User: The target is acyl carrier protein from Rhizosoleniaceae.

Target sequence: MSLILQEVQEILSYQFSLKKTEIQPETKFELELGADSRDLLELMAAFEITFDIEIEYEDVVHIITVQDAIDYIEKKKIARDDLYKNLG

Starting antibody Fv, numbered sequentially along each chain: VH: EVQLVQSGAEVKKPGDSLKISCKGSGYSLSMFFVGWVRQKPGKGLEWMGIIQSGNSDARYSPSSLGQVSISVDKSISTAYLQWSSLKASDTAMYYCARVILGVSSSGGNSIRYYWGQGTLVTVSS VL: QSVLTQPPSVSAAPGQKVTISCSGSNSNIGSNYVSWYQQLPETAPKLLIYENNKRPSGIPDRFSGSKSGTSATLGITGLQTGDEADYYCGTLDNSLGAMVFGTGTKVTVL

Reply: All structures and binding effects here are model predictions, not experimental findings.

User: What do heavy-chain Arg59Tyr and Val103Leu do together?

Reply: Arg59 touches target Tyr84 and hydrogen-bonds to the Lys85 and Leu87 backbone, while Val103 meets target Lys76, Ala79 and Leu83. The pair is predicted to diminish binding. Tyr59 loses those hydrogen bonds, Leu103 lies against target Tyr72, Lys75 and Lys76, and the antibody shifts. Either replacement could be responsible.

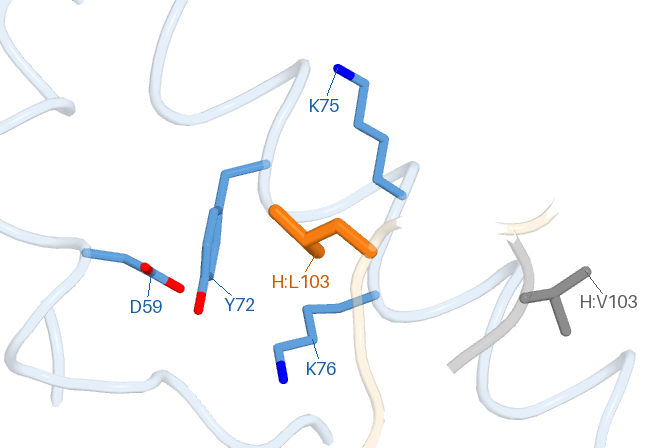
Heavy-chain Val103Leu, old side chain gray and new orange, with target Asp59, Tyr72, Lys75 and Lys76 in blue. These views use one predicted model apiece and draw its polar contacts as dashes; the text follows the consensus of the predictions, so the two can differ.

User: And heavy-chain Ser30Thr?

Reply: Ser30 only grazes target Ile49 and Asp52. Predicted binding is essentially unchanged. Threonine finds no lasting contact, suggesting a peripheral position.

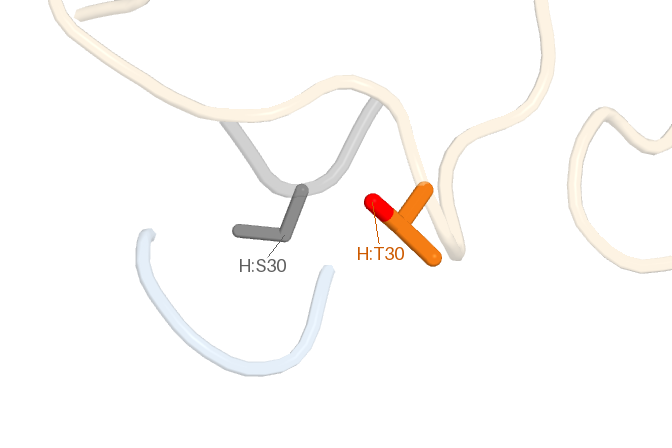
Heavy-chain Ser30Thr, with no target residue near enough to draw.

User: What about heavy-chain Leu101Trp?

Reply: Leu101, in CDR-H3, rests against target Leu83 and Tyr84. Tryptophan is predicted to diminish binding greatly. No reliable bound arrangement emerges, so crowding by the large ring is only a guess.

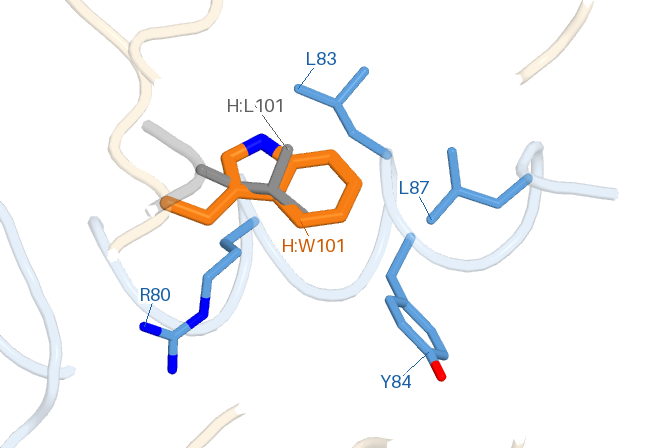
Heavy-chain Leu101Trp with target Arg80, Leu83, Tyr84 and Leu87.

User: How does heavy-chain Gln52Met fare?

Reply: Gln52, in CDR-H2, meets target Tyr84 through packing and a backbone hydrogen bond. Modelled binding stays about level. Methionine keeps both and also touches target Asp81, so the amide seems dispensable.

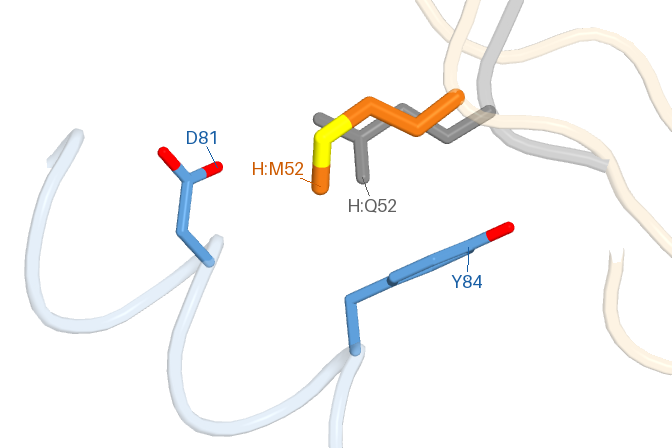
Heavy-chain Gln52Met with target Asp81 and Tyr84.

User: And heavy-chain Ser104Lys with Ser105Met?

Reply: Ser104 brushes target Glu56 and Lys76, and Ser105 hydrogen-bonds to target Glu56 and Asp59. This variant leaves predicted binding much the same. Lys104 forms a salt bridge with target Glu54, while Met105 trades the Asp59 bond for contact with target Lys75 and Lys76. Gains and losses may cancel.

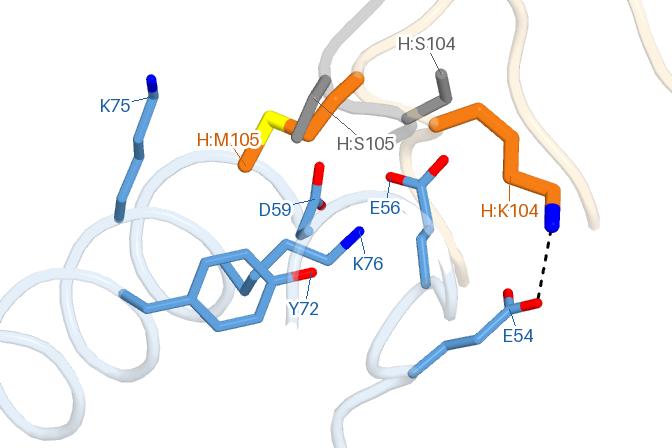
Heavy-chain Ser104Lys and Ser105Met with target Glu54, Glu56, Asp59, Lys75 and Lys76.

User: What does heavy-chain Val103Tyr do?

Reply: Val103 sits against target Ala79 and Leu83, its backbone bonded to target Lys76. Tyrosine is predicted to diminish binding. It retains only the Ala79 contact, and heavy-chain Ser105 loses its bonds to target Glu56 and Asp59. The bulkier ring probably displaces the loop.

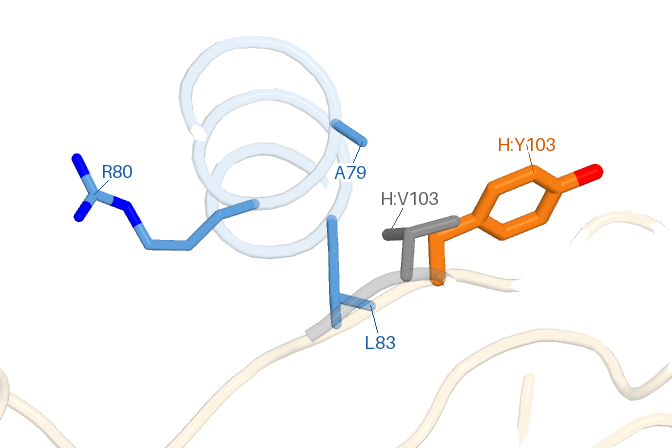
Heavy-chain Val103Tyr with target Ala79, Arg80 and Leu83.

User: How about heavy-chain Tyr27Phe plus Val99Ile?

Reply: Tyr27 leans on target Ile49, and Val99 skims target Asp52. Little change in binding is predicted. Ile99 remains marginal and Phe27 has no stable contact, hinting that the Ile49 contact contributes little.

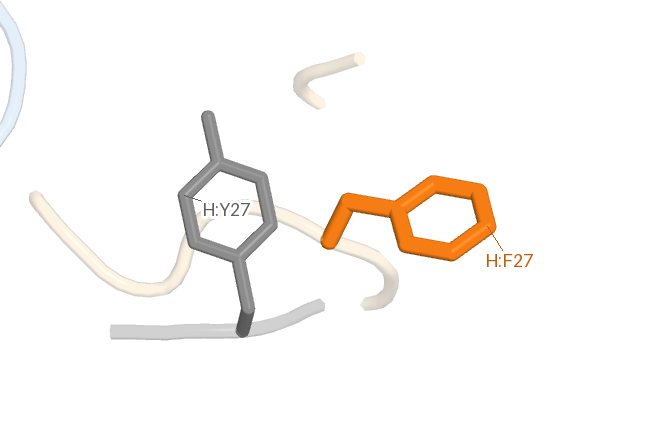
Heavy-chain Tyr27Phe, with no target residue near enough to draw.

User: And light-chain Glu51His?

Reply: Glu51, in CDR-L2, lies against target Glu54, putting two negative charges together. Histidine is predicted to boost binding, and this variant becomes the running best. His51 hydrogen-bonds to Glu54, and heavy-chain Ser104 gains a bond to target Glu56. Exchanging repulsion for a hydrogen bond likely explains the gain.

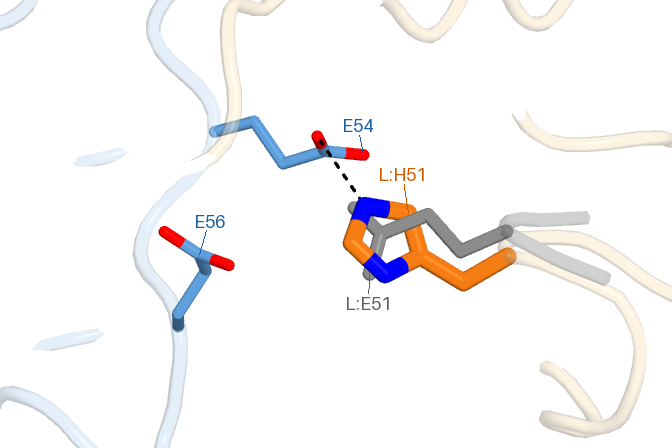
Light-chain Glu51His with target Glu54 and Glu56.

User: With that carried forward, what does heavy-chain Leu101Gln do?

Reply: Leu101 still contacts target Leu83 and Tyr84. The replacement is predicted to diminish binding sharply. Gln101 keeps only Leu83, which heavy-chain Val103 no longer touches. A polar amide probably suits this hydrophobic patch poorly, and the tryptophan result suggests that size matters too.

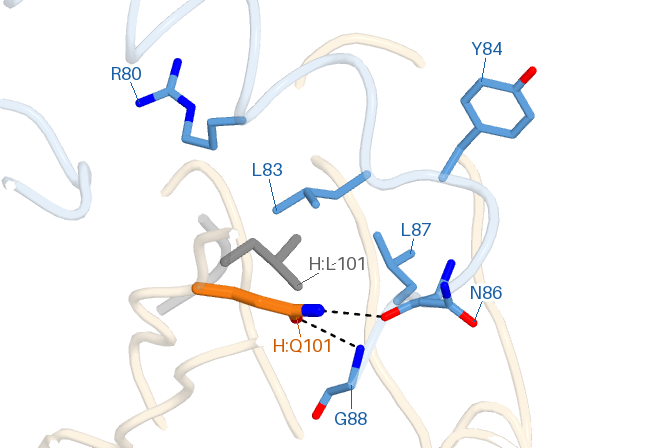
Heavy-chain Leu101Gln with target Arg80, Leu83, Tyr84 and Leu87.

User: What about heavy-chain Phe33Trp?

Reply: Phe33, in CDR-H1, presses against target Arg80 and Tyr84. Tryptophan is predicted to diminish binding. It keeps both contacts and hydrogen-bonds to target Asp52, but heavy-chain Ile50 and Gln52 lose their backbone bonds to Tyr84. The larger ring may disturb its neighbours.

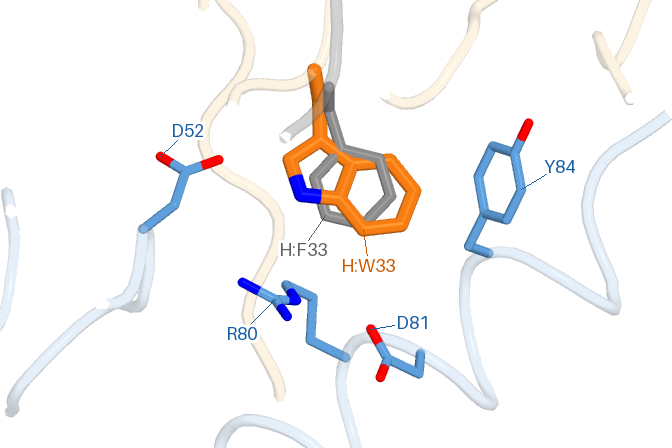
Heavy-chain Phe33Trp with target Asp52, Arg80, Asp81 and Tyr84.

User: And heavy-chain Arg112Ala?

Reply: Arg112, in CDR-H3, forms a salt bridge with target Glu54. Shortening it is predicted to diminish binding. Alanine makes no stable contact, and although heavy-chain Ser104 and Asn109 now reach Glu54, they apparently cannot replace the positive charge.

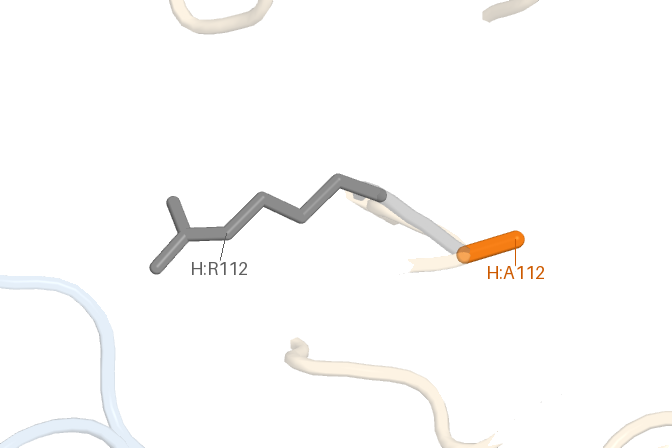
Heavy-chain Arg112Ala, with no target residue near enough to draw.

User: How do heavy-chain Leu101Phe and Asn109Asp fare?

Reply: Both original residues touch target Leu83, and Leu101 also meets target Tyr84. Together the replacements are predicted to diminish binding. Those contacts persist and Phe101 adds target Arg80 and Leu87, but hydrogen bonds to target Tyr84 and Asp59 disappear elsewhere. Ring bulk or added negative charge against an acidic target could be responsible.

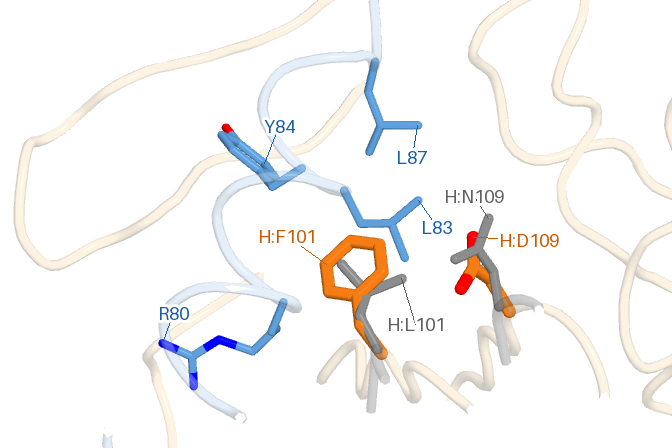
Heavy-chain Leu101Phe and Asn109Asp with target Arg80, Leu83, Tyr84 and Leu87.

User: What does heavy-chain Phe33Pro do?

Reply: Phe33 lays its ring against target Arg80 and Tyr84. Proline is predicted to diminish binding. It scarcely reaches target Asp52 and Tyr84, and heavy-chain Phe32 loses contact with Asp52. Taken with tryptophan, this suggests a site sized for phenylalanine.

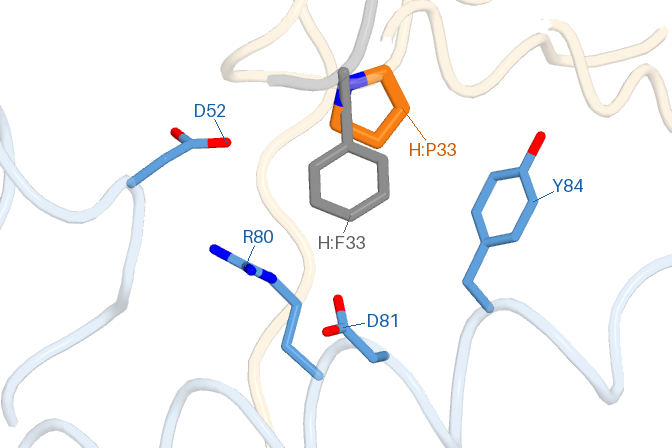
Heavy-chain Phe33Pro with target Asp52, Arg80, Asp81 and Tyr84.

User: And heavy-chain Ile100Leu with light-chain Gly97Ser?

Reply: Ile100 touches target Glu54, while Gly97, in CDR-L3, bonds backbone to backbone with target Gly88. The pair is predicted to boost binding, and both join the running best. Keeping those contacts, Leu100 adds target Ile53, while Ser97 touches target Leu87 and hydrogen-bonds to the target Asn86 backbone. Either addition may help, but their effects cannot be separated.

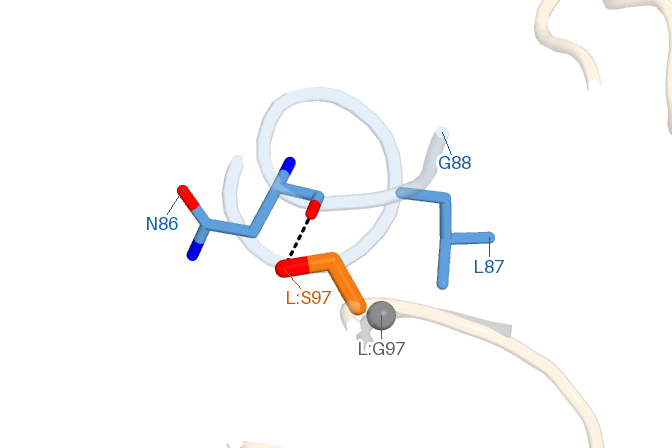
Light-chain Gly97Ser with target Asn86, Leu87 and Gly88.

User: What about heavy-chain Gln52Tyr with Ser105Asp?

Reply: Gln52 contacts target Tyr84, and Ser105 hydrogen-bonds to target Glu56 and Asp59. Relative to the running best, this variant is predicted to diminish binding. Tyr52 preserves the Tyr84 contacts, but Asp105 loses serine's bonds. Repulsion between acids is plausible, though neither replacement appears alone.

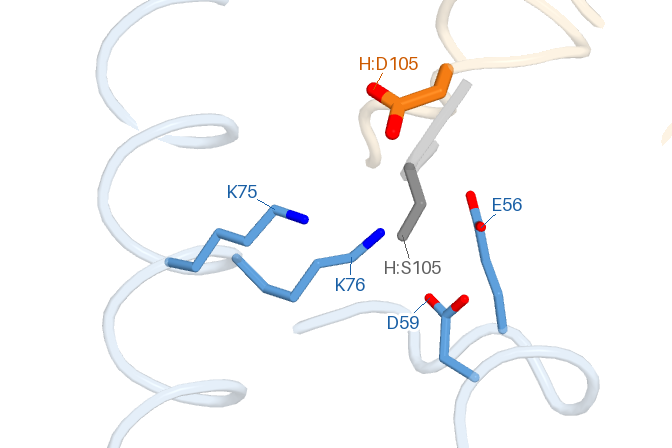
Heavy-chain Ser105Asp with target Glu56, Asp59, Lys75 and Lys76.

User: Which design is best overall?

Reply: It combines light-chain Glu51His and Gly97Ser with heavy-chain Ile100Leu, which together are predicted to boost binding greatly over the start, with a confidently modelled interface.

Final sequence: VH: EVQLVQSGAEVKKPGDSLKISCKGSGYSLSMFFVGWVRQKPGKGLEWMGIIQSGNSDARYSPSSLGQVSISVDKSISTAYLQWSSLKASDTAMYYCARVLLGVSSSGGNSIRYYWGQGTLVTVSS VL: QSVLTQPPSVSAAPGQKVTISCSGSNSNIGSNYVSWYQQLPETAPKLLIYHNNKRPSGIPDRFSGSKSGTSATLGITGLQTGDEADYYCGTLDNSLSAMVFGTGTKVTVL

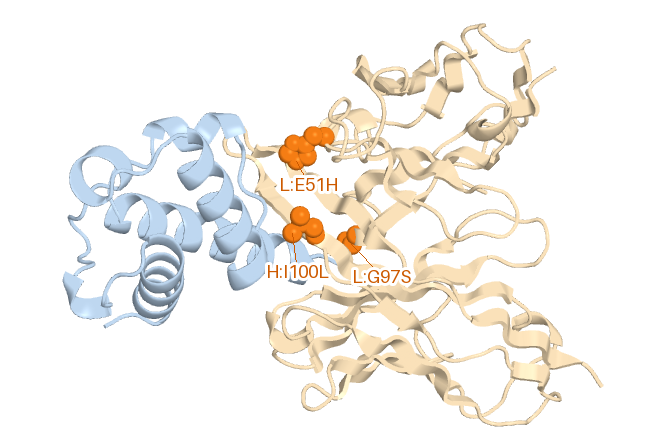
The final complex, target pale blue and antibody pale orange, with replaced side chains as orange spheres.

User: What does this target want from a binder?

Reply: Around target Ala79, Leu83 and Tyr84, the predictions favor closely fitting hydrophobic side chains: heavy-chain Phe33, Leu101 and Val103. At target Glu54, they favor a positive charge from heavy-chain Arg112 and a hydrogen bond from light-chain His51. Heavy-chain Leu100 and light-chain Ser97 are favored as a pair, and the case for keeping heavy-chain Arg59 also rests on a double replacement.

On the heavy chain, the predictions argue against larger rings at 33, 101 and 103, proline at 33 and a polar residue at 101. They also disfavor an acid at light-chain 51 and, less certainly, at heavy-chain 105 and 109.